# Designing a minibinder against an ABM domain-containing protein from Apatococcus

The surface covered by the starting binder on this Apatococcus ABM domain-containing protein consisted mostly of loops, with a neighbouring stretch of helix. It mixed aromatic and aliphatic side chains with charged groups and exposed backbone. The binder, a helical chain of 83 residues, met it with its second and third helices.

Target sequence: MGDSRTSYTQLATAAVGGGLLVAGGFWLTSRKRKAAALKPYKGAWLLIVNLRFPNLKERGKFIELFAELAKSVAAKERGVLGYELSVADNDPLKVVIFERYIDKHPFYDPVHRSSEAFKAFQAQCLDQVEVEKEGQSYFEQDLGFM

Starting binder sequence: LRLRPLISRAEFESYVRRARNGDADALDELVDKIFDKGDEQLDEVHNSDLSREERRRYYMRYWRRFQRLERRIRRIEARAARR

Predicted structure:
Amino acid sequence: MGDSRTSYTQLATAAVGGGLLVAGGFWLTSRKRKAAALKPYKGAWLLIVNLRFPNLKERGKFIELFAELAKSVAAKERGVLGYELSVADNDPLKVVIFERYIDKHPFYDPVHRSSEAFKAFQAQCLDQVEVEKEGQSYFEQDLGFM
Amino acid sequence: LRLRPLISRAEFESYVRRARNGDADALDELVDKIFDKGDEQLDEVHNSDLSREERRRYYMRYWRRFQRLERRIRRIEARAARR
Repeated sequence: MGDSRTSYTQLATAAVGGGLLVAGGFWLTSRKRKAAALKPYKGAWLLIVNLRFPNLKERGKFIELFAELAKSVAAKERGVLGYELSVADNDPLKVVIFERYIDKHPFYDPVHRSSEAFKAFQAQCLDQVEVEKEGQSYFEQDLGFM
Repeated sequence: LRLRPLISRAEFESYVRRARNGDADALDELVDKIFDKGDEQLDEVHNSDLSREERRRYYMRYWRRFQRLERRIRRIEARAARR
């Protein structure tokens, strides 16, 4: 069986993104976390970001950049319970990003905000993408389910 | 709840030996082990009777421990890459 993966040594040596890159390890860890996550997370912290684009070209640029960020979050950031972009079902220029963390500290601030992937995403969006955004954070009240 | 080690010294050194002996998967498996142990403890703390403030202190200790391990692994990877 050929070595179809970049060795962890190669990824970590070149890791400007501030973390360990373990694609194979992430898949295994993710499956174990699903089993362990049968219990609800009490009082999780949410960040909801509403976005509006001037056209589909700008939305497309953003979605491509977000996809790379989301891969990095999934691979490297423990304590992130959800991280997803959704497009409004009645307006293709409106999207929402849903981020769910065990708690704001440390998992959003400083962990997520200081990650190389997040900083790169922010810089690329500022340089390449026209978008209006508004965010709000919340504490879950554990009245429903997630 | 007290923060437990994310990996034992013996386990860590076992993975490092495998990596030095040319096992290309060893460091990836080491990271998986560290993540598994960390996830177990985060789940235990989250579902404990601790207040949010007490849980935050635990989460901060977890993150600092993780950062120390990450730096050690990066150094090992850097040395292996020079070969």

All structures and effects on binding were computed by a model, and none was measured. Each round made substitutions in the working design, meaning the best binder so far.

## The central loops and the helices facing them

Round 1 combined R52T and A80L in helix 3. Binder R52 had formed a salt bridge with target D103, hydrogen-bonded to the backbone of G43 and rested against F139, while binder A80 had no lasting contact. The variant came out far behind in the prediction and was dropped. It could not be placed reliably on the target. Threonine probably lacked the reach and charge to replace arginine, although A80L may have contributed.

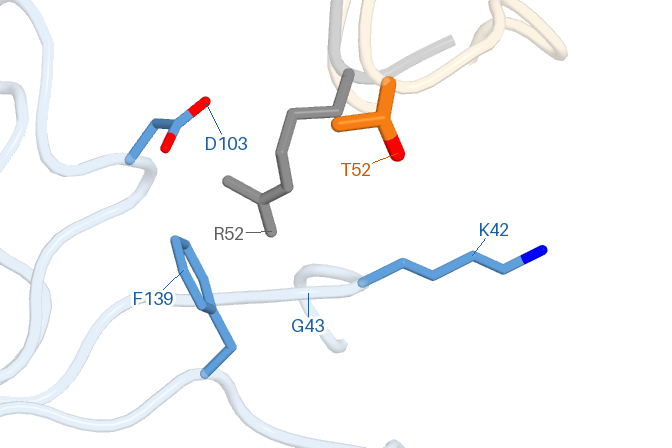
Binder substitution R52T, with the old side chain in gray, the new one in orange, and target K42, G43, D103 and F139 in blue. In every panel, a dashed line is a polar contact in that particular model; the discussion ignores those that don't recur across predictions.

Round 2 paired D43Q in helix 2 with R56Q in helix 3. Binder D43 had hydrogen-bonded to target Y41, and binder R56 had made a salt bridge with target D103. Predicted binding was stronger, and both substitutions entered the working design. Q43 kept the bond to target Y41, added one to the backbone of K39, and packed against L38, K39 and Y41. Q56 hydrogen-bonded to target D103 and also touched H105. Glutamine can both donate and accept hydrogen bonds, which may have suited these sites, but neither substitution could be credited alone.

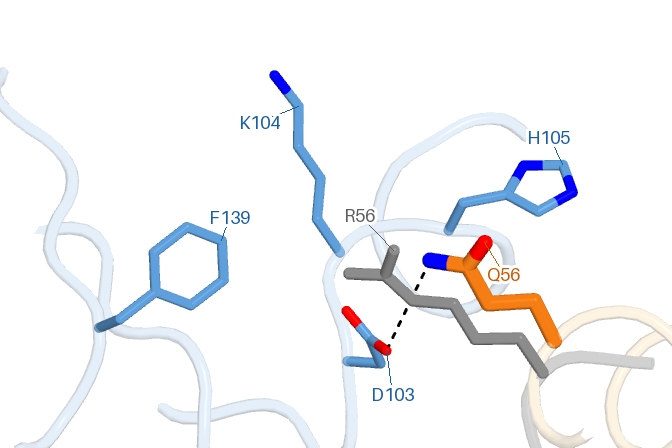
Binder R56Q beside target D103, K104, H105 and F139.

Round 3 made H46N in helix 2, where histidine had lain against target Y41, K42 and I102 and hydrogen-bonded to the K42 backbone. The variant was a better predicted binder and became the working design. In a shifted pose, asparagine retained the backbone bond and the Y41 contact but gave up the other packing. A compact polar residue may have let the helix settle more comfortably against this loop.

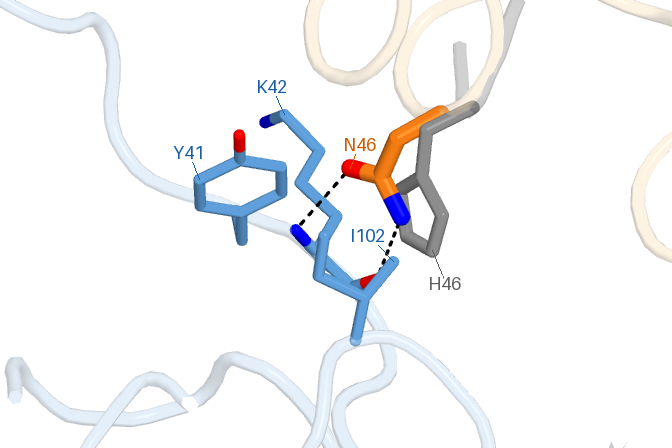
Binder H46N with target Y41, K42 and I102.

Round 4 tried N46P, replacing the asparagine that touched target Y41 and bonded to the K42 backbone. Predicted binding was much weaker, so N46 stayed. Proline still touched Y41, but the hydrogen bond was gone, and contacts gained elsewhere did not compensate. Proline also tends to distort helices, which probably added to the cost.

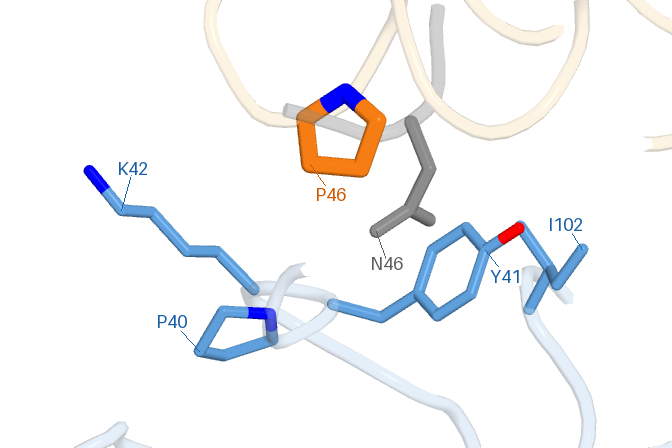
Binder N46P near target P40, Y41, K42 and I102.

## Along helix 2

Round 5 introduced V31I and D39E. Binder V31 had only grazed target L21, whereas binder D39 had formed a salt bridge with target R78. The pair was expected to hurt and was not kept. I31 found no steady partner, E39 merely brushed target L38 and Y41, and binder L42 lost contact with target F107. The longer acid may have been poorly placed for R78, though the two substitutions were not tested apart.

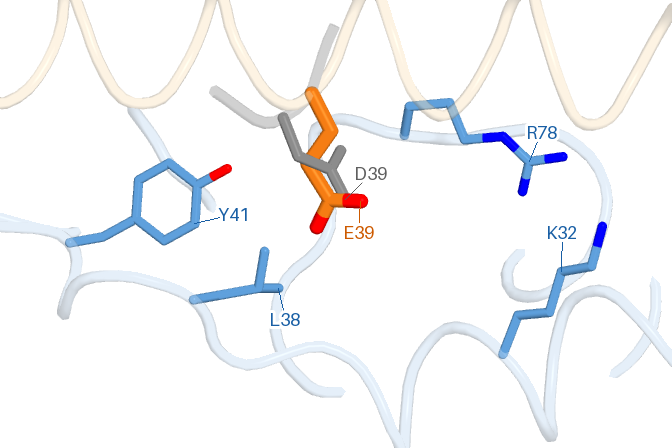
Binder D39E with target K32, L38, Y41 and R78.

In round 6, N47D changed a residue that had made only glancing contact with target P40 and K42. The variant came out ahead in the prediction, and D47 was carried forward. The aspartate formed a salt bridge with target K39, and as the pose adjusted, binder R52 regained its bond to the backbone of target G43. Because the side chain hardly changed in size, the negative charge beside a lysine was the likely benefit.

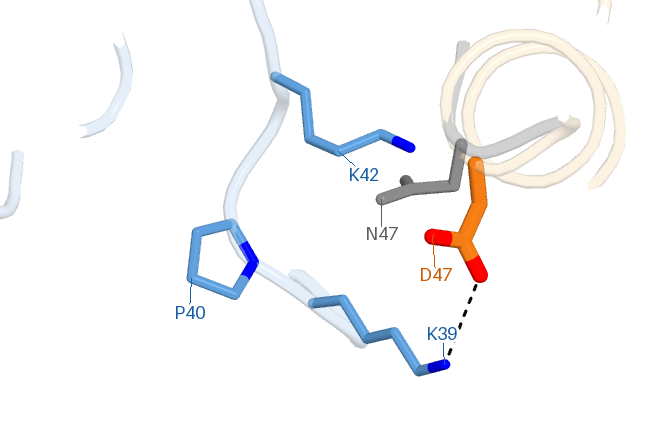
Binder N47D beside target K39, P40 and K42.

Round 7 combined D47R and Q56K. Binder D47 had paired with target K39, and binder Q56 had bonded to target D103 while touching H105. This variant was expected to be a much weaker binder and was discarded. R47 lay against target K39 and bonded to the P40 backbone, but the salt bridge was lost. K56 kept only the H105 contact. Repulsion from K39 and the missing bond to D103 were both plausible causes.

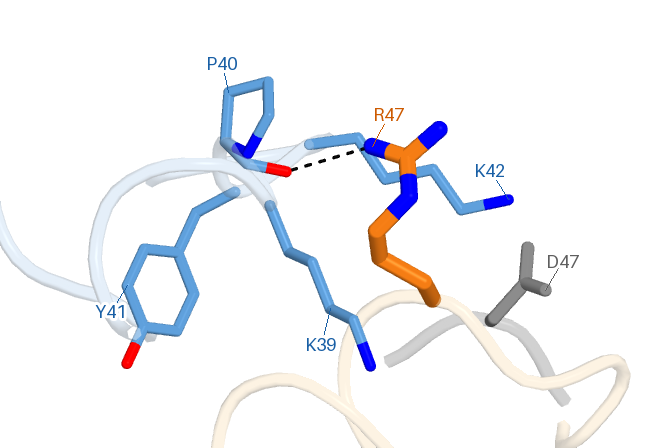
Binder D47R with target K39, P40, Y41 and K42.

Round 8 tested F35N, at a phenylalanine that had rested on target R78. Predicted binding was essentially unchanged, and the working design kept F35. Asparagine also lay against R78, and binder M60 picked up a contact with target P110. The aromatic ring therefore seemed dispensable here.

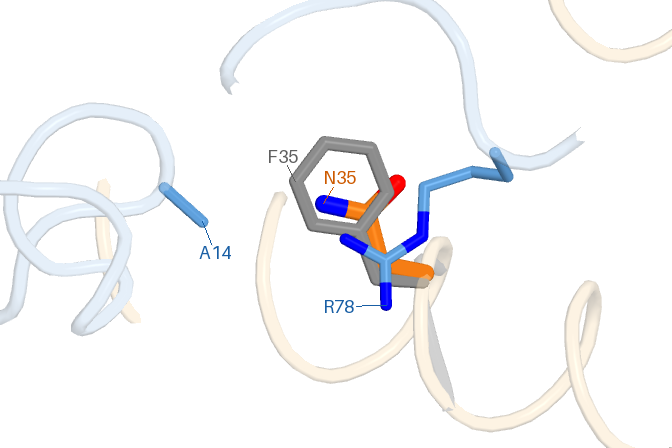
Binder F35N near target A14 and R78, with the old binder laid onto the new pose.

Round 9 returned to the asparagine that contacted target Y41 and the K42 backbone, this time with N46Y. The result was a far poorer predicted binder, and N46 was retained. Tyrosine packed against target P40, Y41 and K42 and hydrogen-bonded to the backbones of P40 and K42, so the contacts alone did not explain the loss. As perhaps with histidine, accommodating a ring may have required a less favorable pose.

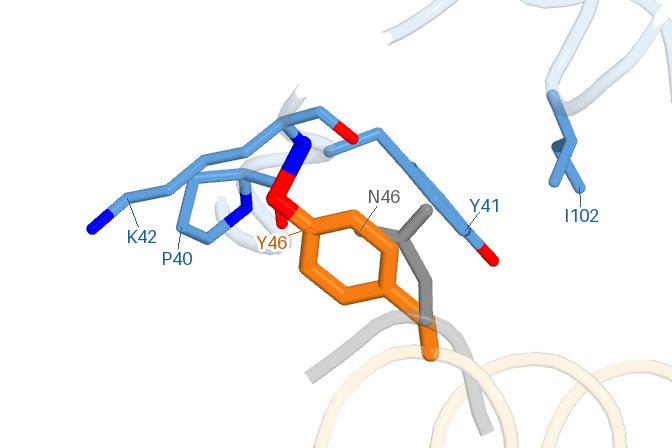
Binder N46Y beside target P40, Y41, K42 and I102.

## The flank of the interface

Round 10 brought together F35D in helix 2 and E70M and E77A in helix 3. Binder F35 had leaned on target R78, and neither glutamate had a steady partner. The set was expected to help, and all three joined the working design. D35 formed a salt bridge with target R78 and touched R31, M70 packed against target T29, and A77 skimmed target L20, L21 and L28.

The pose also shifted. Binder D28 gained a salt bridge with target K32 and binder V31 reached target T29, while binder D39 and L42 let go of target R78. An acid probably suited this basic region, and removing the glutamates may have eased the approach to the nearby nonpolar stretch. Their separate contributions remained unknown.

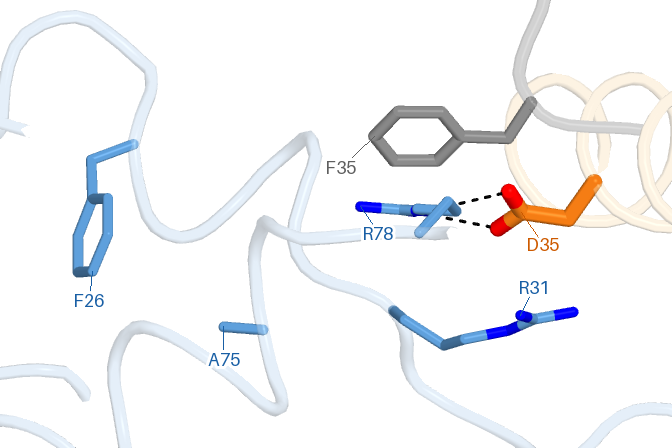
Binder F35D with target F26, R31, A75 and R78.

## Polar contacts with the central loops

Round 11 made A19D, N46Y and Q56R. Binder A19, in helix 1, had no regular contact. N46 had engaged target Y41 and the K42 backbone, and Q56 had engaged target D103 and H105. The variant fell far behind in the prediction and was set aside. No dependable pose emerged from which to read new contacts. N46Y was a reasonable suspect given round 9, but the other substitutions could have added to the loss.

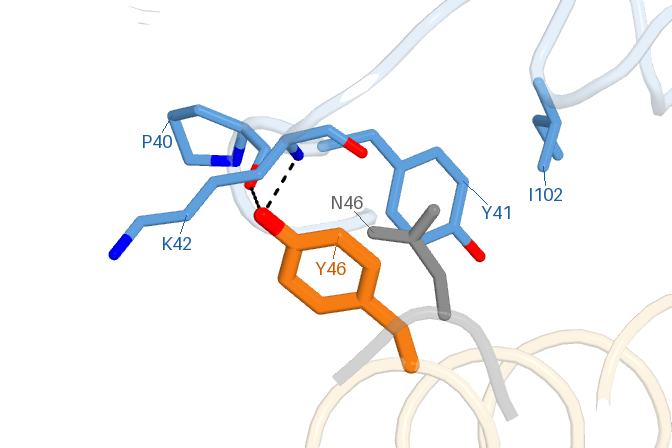
Binder N46Y shown with target P40, Y41, K42 and I102.

Round 12 restored two starting residues through Q43D and Q56R. Binder Q43 had bonded to the backbone of target K39 and packed against K39 and Y41, while Q56 had bonded to target D103 and touched H105. Predicted binding was far weaker, so both glutamines stayed. D43 bonded to target Y41 instead of the K39 backbone, and R56 formed a salt bridge with target D103. Some contacts appeared elsewhere, but binder D28 and V31 lost target K32 and T29, respectively. In agreement with round 2, the neutral pair seemed to seat the binder better than the charged pair.

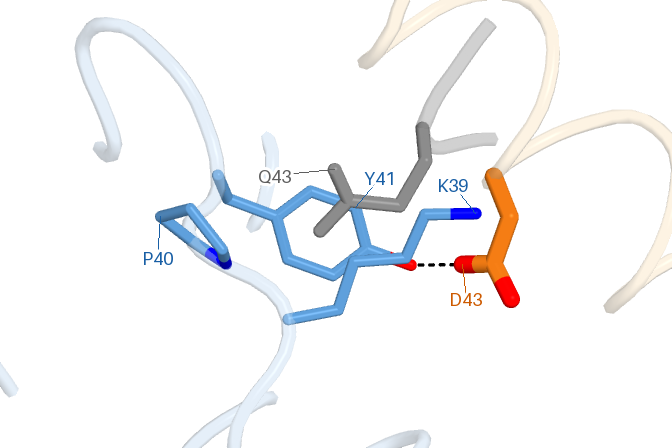
Binder Q43D beside target K39, P40 and Y41.

Round 13 made Q43F alone, replacing the glutamine that lay against target K39 and Y41 and bonded to the K39 backbone. The variant was a poorer predicted binder and was not adopted. Phenylalanine packed against target K39, P40 and Y41, but its ring could not supply the hydrogen bond. The flank also rearranged, with binder D28 moving from target K32 to R31 and W27. Both replacements for Q43 had lost the backbone bond, suggesting that a donor mattered here.

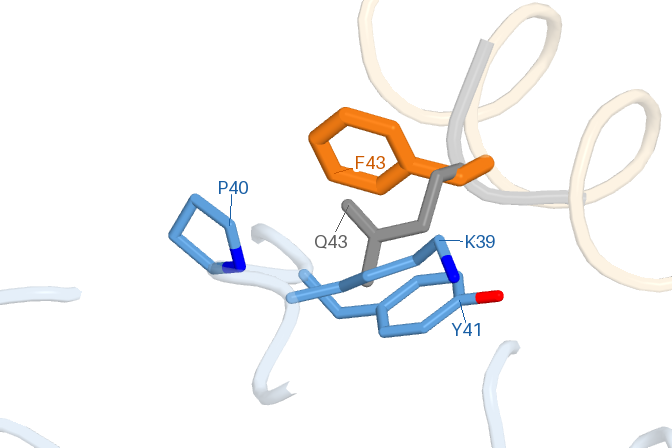
Binder Q43F with target K39, P40 and Y41.

## The hydrophobic patch

Round 14 tested W63Y in helix 3, where tryptophan had spanned target R78 and V111. The substitution was expected to hurt, and W63 remained. Tyrosine reached only V111, and in the shifted pose binder D28 and D32 lost contacts with target K32 and R33, respectively. The larger indole ring was probably better able to cover both R78 and V111.

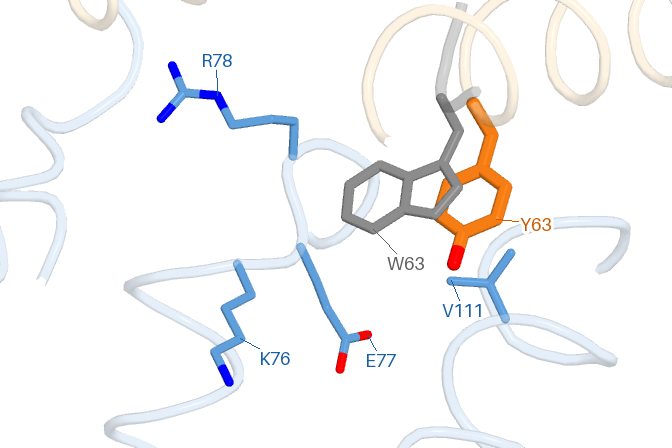
Binder W63Y near target K76, E77, R78 and V111.

Round 15 combined L42E and R52M. Binder L42, in helix 2, had nestled against target Y41, I102 and F107, and binder R52 had engaged target G43, D103 and F139. The variant was expected to be a far weaker binder and was dropped. Its position on the target was too uncertain to assign contacts. Placing a charge in a hydrophobic patch and removing arginine's polar bonds could each have been costly.

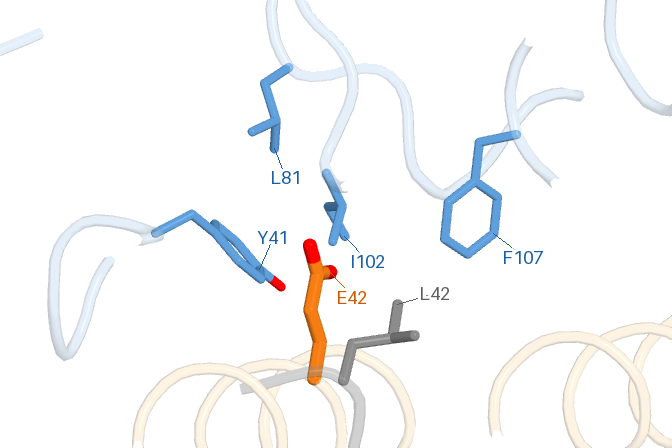
Binder L42E with target Y41, L81, I102 and F107, the variant laid onto the earlier design's pose.

Round 16 made L42V, shortening the leucine that met target Y41, I102 and F107. The variant came out behind in the prediction, so L42 was kept. Valine made only faint contact with Y41 and I102 and none with F107, while binder D28 and V31 lost their partners on the flank. Hydrophobic character apparently was not enough without leucine's reach.

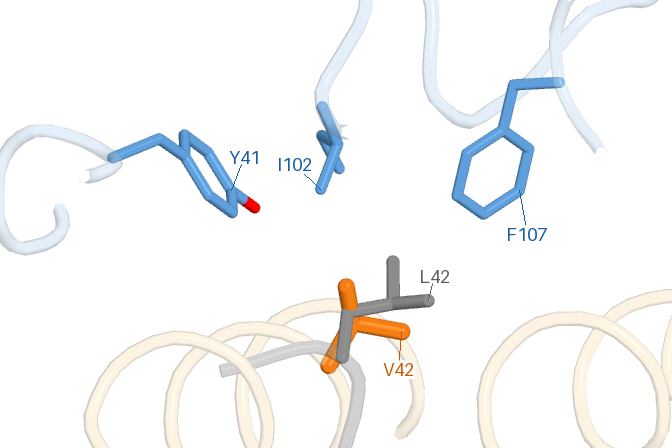
Binder L42V beside target Y41, I102 and F107.

## The whole interface

The best design overall was the one from round 10, carrying F35D, D43Q, H46N, N47D, R56Q, E70M and E77A. Its predicted binding was far stronger than that of the starting design, and its interface was modelled with confidence.

Final binder sequence: LRLRPLISRAEFESYVRRARNGDADALDELVDKIDDKGDEQLQEVNDSDLSREERQRYYMRYWRRFQRLMRRIRRIAARAARR

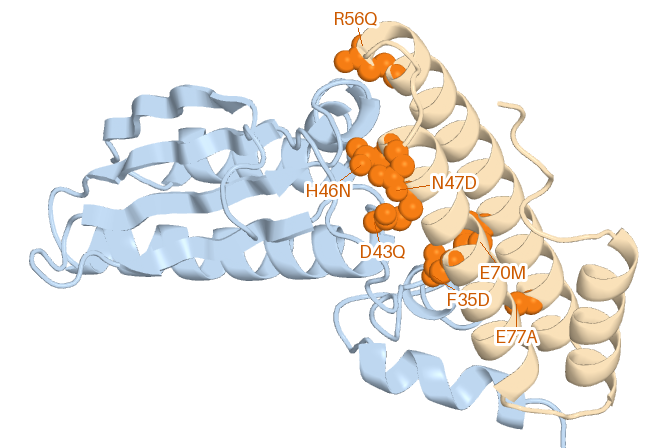
The whole final complex, with the target in pale blue, the binder in pale orange, and side chains that differ from the start as orange spheres.

The predictions favored a hydrophobic centre with enough reach: binder L42 against target Y41, I102 and F107, and binder W63 across target R78 and V111. Binder Y59, M60 and Y62 packed alongside them but were never varied. Around this centre, the favored binder residues were a compact asparagine at 46 and glutamines at 43 and 56, all hydrogen-bonding to target loops. Binder R52 also appeared important, although it was only replaced together with another residue.

Along helix 2, the predictions favored acids facing the target's basic residues, most clearly D47 opposite target K39. In the final model, binder D28, D32, D35, D36 and D39 met the cluster of target R31, K32, R33 and R78, with binder M70 on target T29 nearby. The changes to avoid, by prediction, were proline or a bulky ring at binder position 46, phenylalanine at 43, valine at 42 and tyrosine at 63. Combinations that placed positive charge at 47 or 56, put glutamate at 39 or 42, or removed R52 were also disfavored.